Minibinder variants against thiamine-phosphate synthase

The target was thiamine-phosphate synthase from Lactobacillaceae.

Target sequence: MKFQKEQLAAYFVAGSQDMIDGRQLPDVLKTAIAGGITAFQYREKGPQALSGAAKLKLGGILRELCKQAKIPFIVDDDVELARQLDADGVHVGQSDEAIAKVIDEAPDMIIGYSCHTLVQIQKANVLSAVDYIGSGPIFPTISKADADPAVGTGGLTKLVNASVKPIVAIGGISLANLDEIKATGAAGAAVISLLTRAKDIKSAATTIRQAFSNKS

Starting binder: SLIEEITRLIEKLLEKMEEGERRQQRTGNEEDEEEIVALVKPNVYLQRRLQRLREEEEEEERRRRQ

Predicted complex (target, then binder):
């Protein structure tokens, strides 16, 4: 699958560790797809994350859902897992070593890269294999006691203007602040809990998708 | 070559930006942040020029393969 900037509009990120109230990630993903999400990242991180065969088995189910919906299936960090799942791409956090490794090992995949400062953006601009940038947190988040400083919409605008690649915003995003994020020139919003904790997952996904639609 | 020259200029600008970021992290000084910001526009200009030159090189190679 070739990368298109419009695939960043409603970018759902989740793993099994993000499920609440007995929800199952395949069912949540089906509902989010029905709501119009434009990409999915499979991300298993933290002490409750799956590993090994269980991570692979769940990944296969999610991969098939994304394939049927014709949206990119992106794997967090793990190039070998991405290959095993026939993923469309890989996304890696800010690390000179990690991005160089992914570019070397998976140059044909969609490659996403986290960048949070002007310097990181400028360094990423020369990496021709990197398709898109993830930047945040945009707003303060309660999920981390020692959370990184929010870049704000002013900071995000500066990052967008410095980037030759599309930026998807992440961190502290709510249905109420989507218009502010759109105004920065960001191509979309990447969300975890906004969808996994939503009372109406389909409606929340539709709202995000509509906020970043390319209507004239 | 022009591509090599522009690549070297981009590398020099990136080095200056990285040093400014290290100083800003040590000091929190607004002047160090302003130095980084001032380098963004010229660096973006060079990066876009490099991209266009690489696209021209790819097109020229495609013609030679025909």
């Amino acid at each position: 699958m070739k990368f298109q900037k419009e695939q960043l509009a409603a970018y759902f990120v989740a793993g099994s560790q993000d499920m609440i109230d007995g929800r199952q990630l395949p069912d949540v993903l089906k509902t989010a797809i029905a709501g119009g999400i434009t990409a999915f990242q499979y991300r298993e991180k933290g002490p409750q994350a799956l590993s090994g065969a269980a991570k692979l088995k769940l990944g296969g189910i999610l991969r098939e859902l994304c394939k049927q919906a014709k949206i990119p299936f992106i794997v967090d960090d793990d190039v070998e897992l991405a290959r095993q799942l026939d993923a469309d791409g890989v996304h890696v956090g800010q690390s000179d070593e990690a991005i160089a490794k992914v570019i070397d090992e998976a140059p044909d995949m969609i490659i996403g890269y986290s960048c949070h400062t002007l310097v990181q953006i400028q360094k990423a601009n020369v990496l021709s294999a990197v398709d898109y940038i993830g930047s945040g947190p945009i707003f303060p988040t309660i999920s981390k006691a020692d959370a990184d400083p929010a870049v704000g919409t002013g900071g995000l605008t500066k990052l967008v203007n410095a980037s030759v690649k599309p930026i998807v915003a992440i961190g502290g995003i709510s249905l109420a602040n989507l218009d502010e994020i759109k105004a920065t020139g960001a191509a979309g919003a990447a969300v975890i809990s906004l969808l996994t904790r939503a009372k109406d997952i389909k409606s929340a996904a539709t709202t995000i998708r509509q906020a970043f639609s390319n209507k004239s | 070559s022009l591509i090599e020259e522009i690549t070297r200029l981009i590398e020099k600008l990136l080095e200056k930006m990285e040093e400014g970021e290290r100083r800003q992290q040590r000091t929190g000084n607004e002047e160090d942040e302003e130095e980084i910001v001032a380098l963004v526009k010229p660096n973006v200009y060079l990066q876009r020029r490099l991209q266009r030159l690489r696209e021209e090189e790819e097109e020229e190679e495609r013609r030679r393969r025909q």

All structures and outcomes here are computed predictions, and none comes from a laboratory measurement.

The first variant carried Q51->I in the binder's second helix, where Q51 had no lasting contact with the target. It ranked higher than the starting design and became the reference, the best design so far, on which the next mutations were made. I51 lay against the target's loop residue V164, and this new hydrophobic contact probably explained the gain.

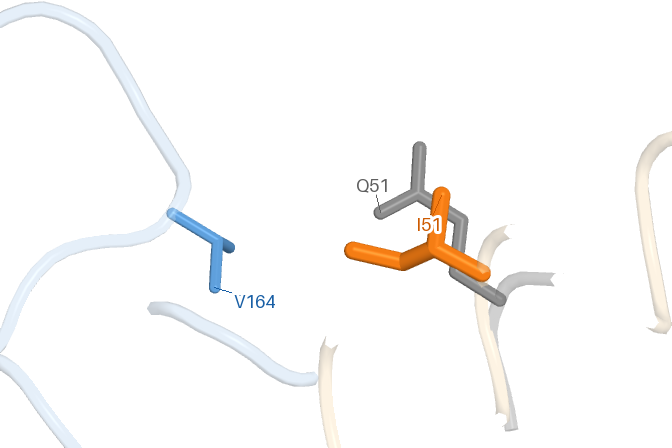
Q51->I beside target V164, with the old side chain gray, the new one orange and target residues blue, as in all close-ups. Dashes in these pictures mark polar contacts in a single prediction; the description keeps to bonds found in a majority of the models.

Next came L14->F with R48->S. In the first helix, L14 had rested against target Q122 and K123, while R48, in the second, grazed target N161, S163 and V164. The variant ranked far lower and was dropped. It could not be placed reliably on the target. The phenyl ring may have been too bulky, but the loss of the arginine could also have contributed.

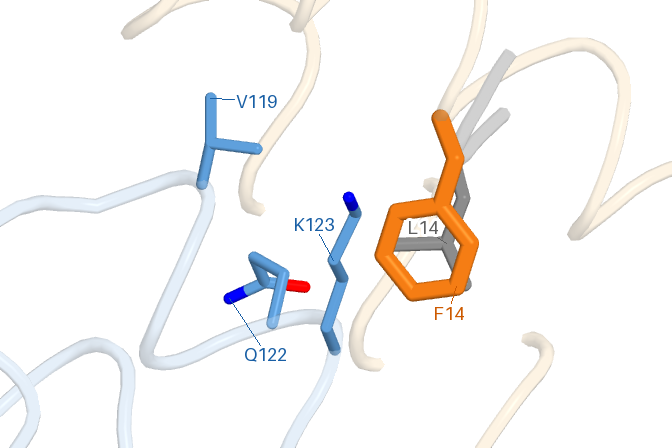
L14->F with target V119, Q122 and K123.

Q47->E changed a second-helix residue that had hydrogen-bonded to target N125 and the backbone of Q122, and touched N125 and V126. Predicted affinity was lower, so Q47 stayed. E47 still touched Q122, N125 and V126 and kept the N125 bond, but lost the backbone bond. Glutamate cannot donate a hydrogen bond as glutamine does, and bringing a charge into this spot without a partner probably carried a cost.

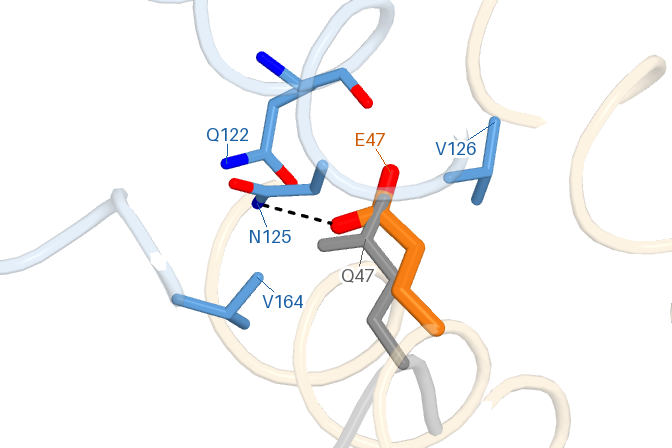
Q47->E with target Q122, N125, V126 and V164.

M17->Y replaced a first-helix methionine lying against target V119 and Q122. The mutation was predicted to be very harmful and was discarded. No dependable binding arrangement emerged, suggesting that a rigid ring could not fit where the slender, flexible methionine had.

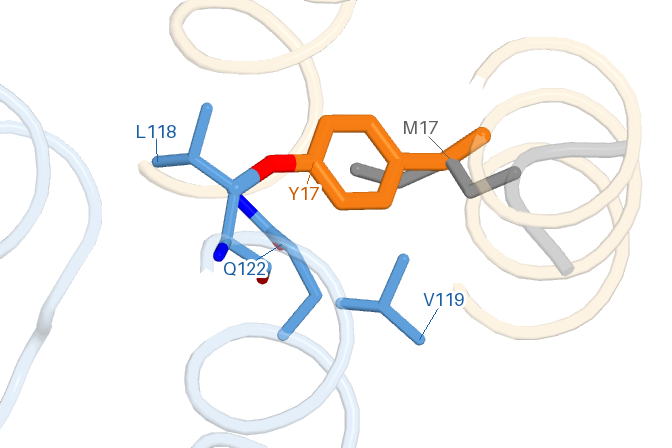
M17->Y with target L118, V119 and Q122.

E18->F and V40->W were tried together. E18, in the first helix, had formed a salt bridge with target K123, and V40, in the second, had sat against target L118 and A162. This variant ranked far below the reference and was set aside. Its position on the target was uncertain. Losing the charge pair, crowding position 40, or both could have been responsible.

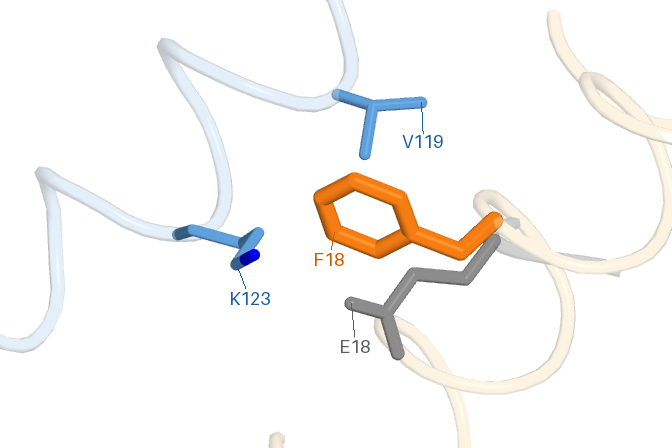
E18->F with target V119 and K123, the variant overlaid on the earlier design's pose.

Another variant paired M17->T with V40->W, altering the contacts of M17 with target V119 and Q122 and of V40 with target L118 and A162. It was expected to be a much weaker binder and was not kept. Again the complex could not be modelled with confidence. Threonine may have been too short and tryptophan too large, though their effects could not be separated.

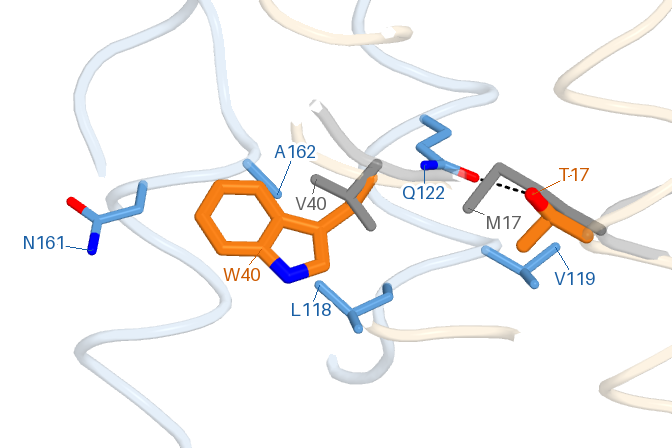
V40->W and M17->T with target L118, V119, Q122, N161 and A162.

I10->V in the first helix came with V37->E in the second. I10 had only brushed target V126, and V37 had only brushed target L118. The pair ranked higher, and both mutations entered the reference. V10 remained marginal, whereas E37 lay against target K158 and formed a salt bridge with it. Binder I36 also gained contact with target L118. The new charge pair was the likeliest source of the improvement.

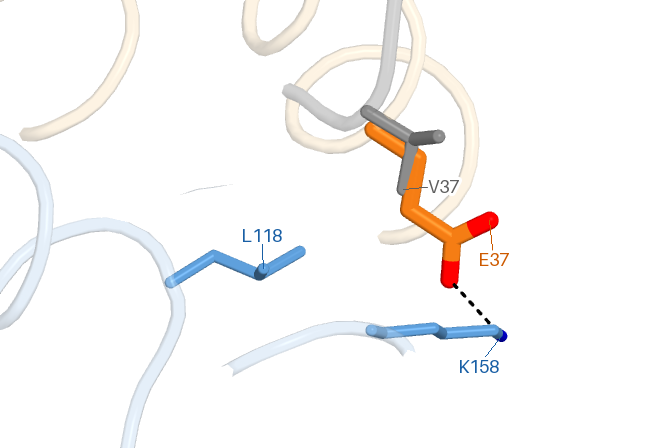
V37->E with target L118 and K158.

E37->V then reversed one of those mutations, replacing the glutamate paired with target K158 while retaining V10. Predicted affinity fell, and the reference kept E37. The valine again made only a glancing contact with target L118. This isolated the benefit of glutamate at position 37, most plausibly through its salt bridge.

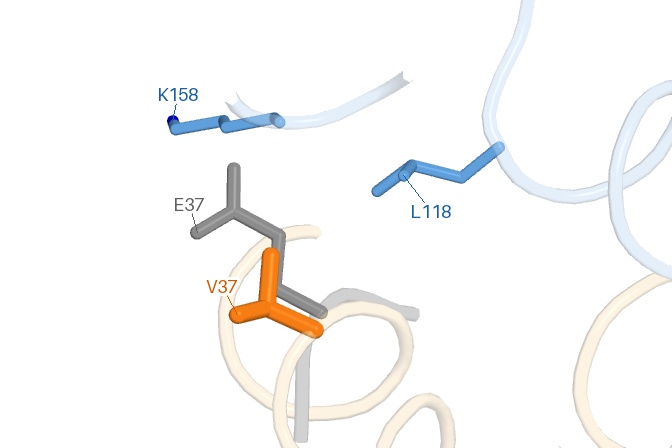
E37->V with target L118 and K158.

L14->E was combined with E37->D. L14 had touched target Q122 and K123, and E37 had paired with target K158. The combination was predicted to be very harmful and was rejected. E14 touched only K123, and D37 kept the salt bridge but no longer lay against K158. Binder E33 gained a bridge to K158 and binder N43 settled against Q122, while binder E18 lost its close contact with K123. A charge at position 14 or the shorter reach of aspartate may have outweighed the added bridge.

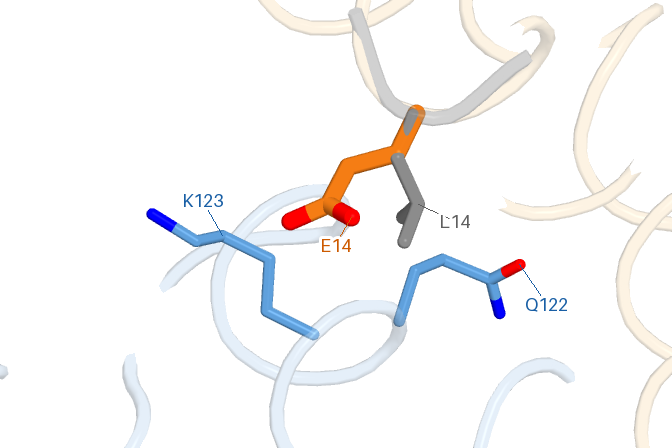
L14->E with target Q122 and K123.

M17->I and V40->H followed. In this reference M17 rested on target Q122, and V40 on target L118 and A162. The variant ranked far lower and was abandoned. It had no trustworthy placement on the target. Branched isoleucine might have been a poor substitute for methionine, and histidine might have crowded position 40, but neither was tested alone.

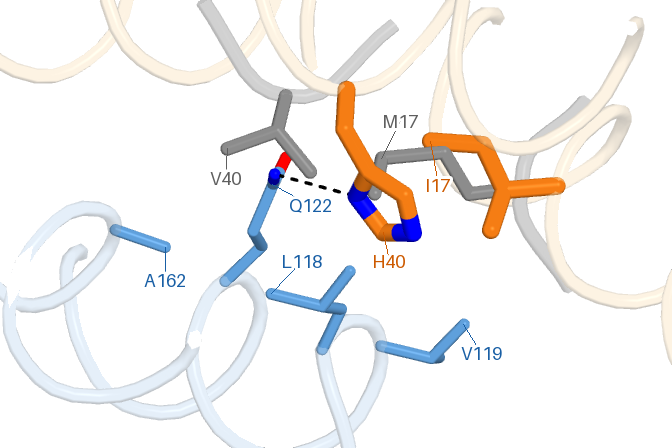
V40->H and M17->I with target L118, V119, Q122 and A162.

The next variant contained E21->D and E37->K. E21, in the first helix, had hydrogen-bonded to target T117 and touched V119, while E37 bridged to target K158. A weaker binder was predicted, so the reference stood. D21 kept the V119 contact but lost the hydrogen bond, and K37 put a positive charge near K158. Binder I36 and R48 also lost their contacts with target L118 and V164, respectively. Both repulsion and the missing bond probably contributed.

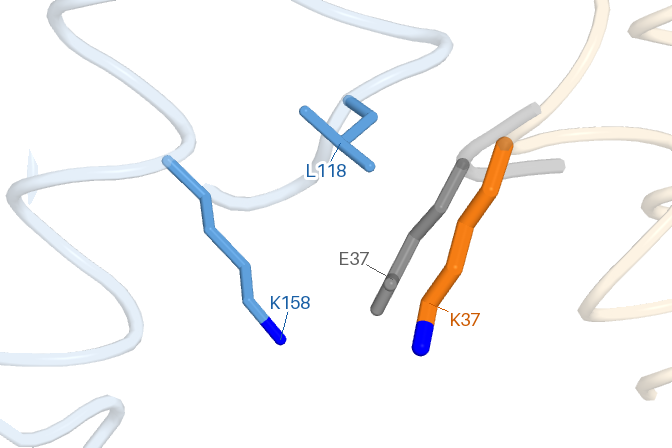
E37->K with target L118 and K158.

L14->N was tested with Q47->V. L14 had lain against target Q122 and K123, and Q47 had touched target N125 and V126 and hydrogen-bonded to N125 and the Q122 backbone. Together the mutations were predicted to be harmless but no better, and were not adopted. N14 touched Q122, as did binder N43, while V47 lost both hydrogen bonds and sat against N125 and V164. Hydrophobic contact may have compensated for those bonds. Both positions seemed able to accept another uncharged residue of modest size, at least in combination.

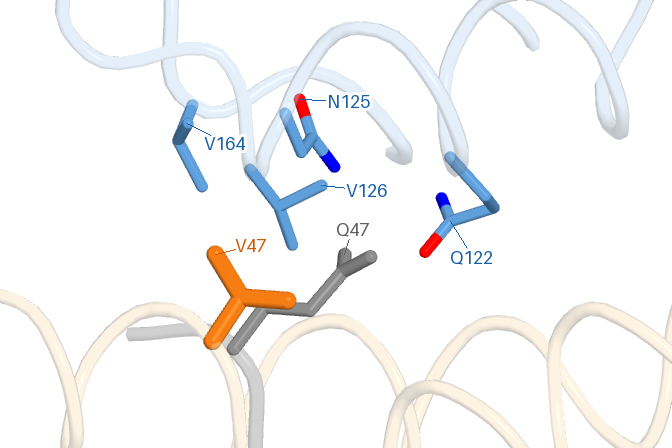
Q47->V with target Q122, N125, V126 and V164.

E21->V and N43->Q changed two hydrogen-bonding residues: E21 had bonded to target T117 and touched V119, and N43, in the second helix, had bonded to target Q122. The variant ranked lower and was left behind. V21 scarcely reached V119, Q43 touched Q122 without bonding to it, and binder I36 lost contact with target L118. The two missing bonds were a plausible cause, though their shares were unknown.

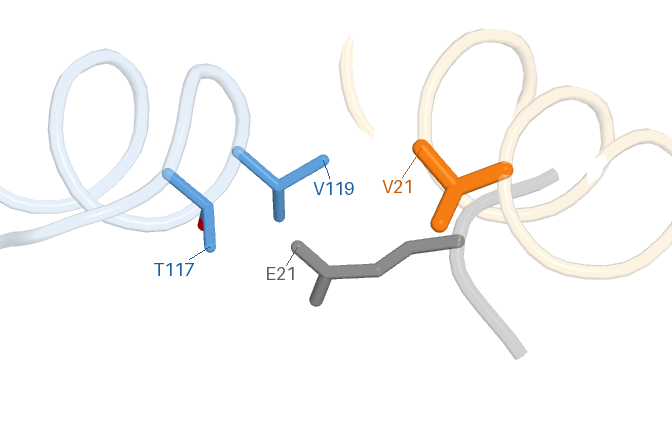
E21->V with target T117 and V119.

V40->A shortened the side chain facing target L118 and A162. The mutation was predicted to be helpful and was carried into the reference. A40 made a backbone hydrogen bond with target Q122, and binder M17 gained contact with target L118. The smaller residue probably let the helix sit closer, which also fitted the poor showing of every variant with tryptophan or histidine here.

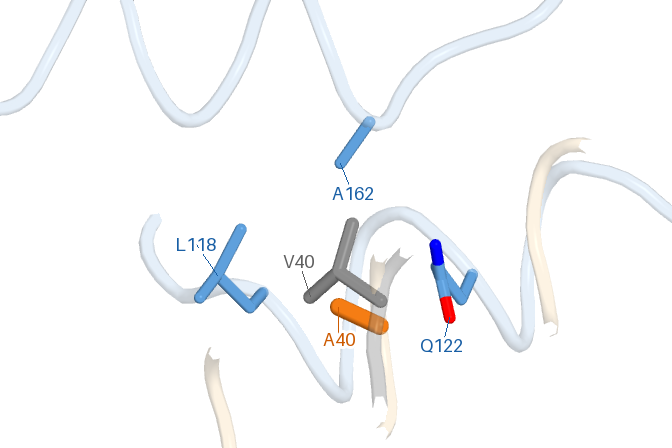
V40->A with target L118, Q122 and A162.

L13->I in the first helix was paired with E33->Q in the second. Neither original residue had a persistent target contact. Predicted affinity was higher, and this variant became the reference. I13 still had no lasting contact and Q33 only skimmed target L118, so the contacts did not explain the gain.

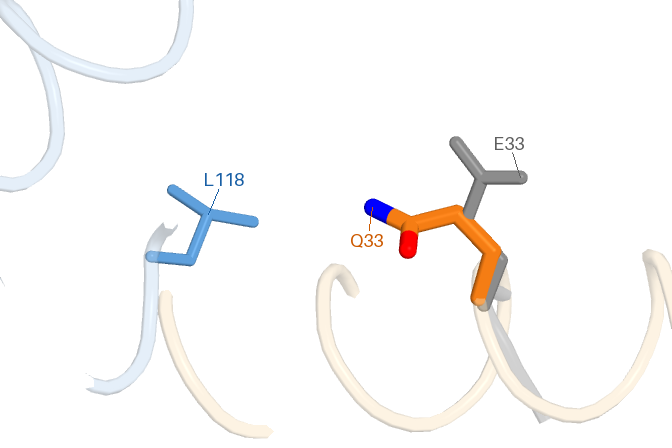
E33->Q with target L118.

T7->S and G20->A altered two first-helix residues that had no regular contact with the target. The variant ranked about level with the reference and was not taken up. Neither new residue engaged the target, which probably accounted for the tie, although binder M17 regained contact with target Q122.

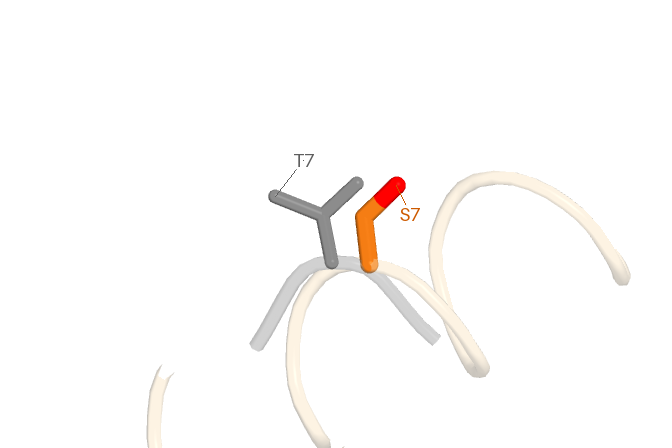
T7->S, with no target residue near enough to be drawn.

The best design overall carried I10->V, L13->I, E33->Q, V37->E, V40->A and Q51->I. It ranked far higher than the starting design, and its interface was predicted with confidence.

Final binder: SLIEEITRLVEKILEKMEEGERRQQRTGNEEDQEEIEALAKPNVYLQRRLIRLREEEEEEERRRRQ

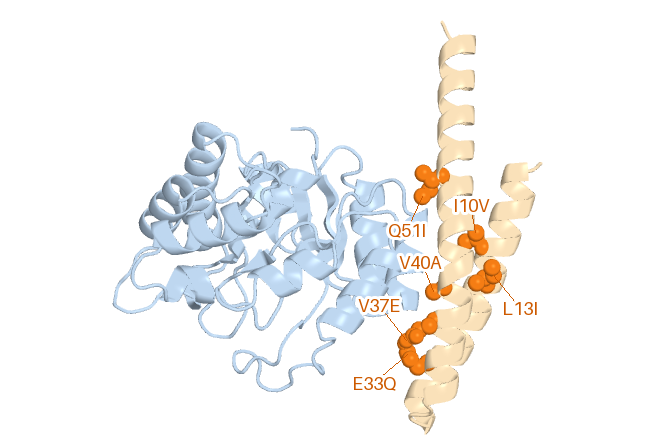
The final complex, with the target pale blue, the binder pale orange and the side chains that differ from the start as orange spheres.

The predictions favored a close fit of both binder helices around target L118, V119 and Q122. That meant a small alanine at binder position 40, a flexible methionine at 17, and I36 against L118. Further along, they favored hydrophobic isoleucine at 51, which joined binder R48 against target V164, while binder V44 covered target A162. Glutamate at 37 was preferred opposite target K158. The best design also retained binder E18 paired with target K123, and hydrogen bonds from binder E21 to target T117 and binder N43 to target Q122, though these three were only ever mutated alongside other residues.

At binder positions 14 and 47, the predictions favored uncharged side chains of modest size: leucine and glutamine, or asparagine and valine together. They argued against tyrosine at 17, glutamate at 47 and valine at 37. Paired mutations also suggested avoiding rings at 14, 18 and 40, a negative charge at 14, shorter side chains at 17 and 21, and a positive charge facing target K158.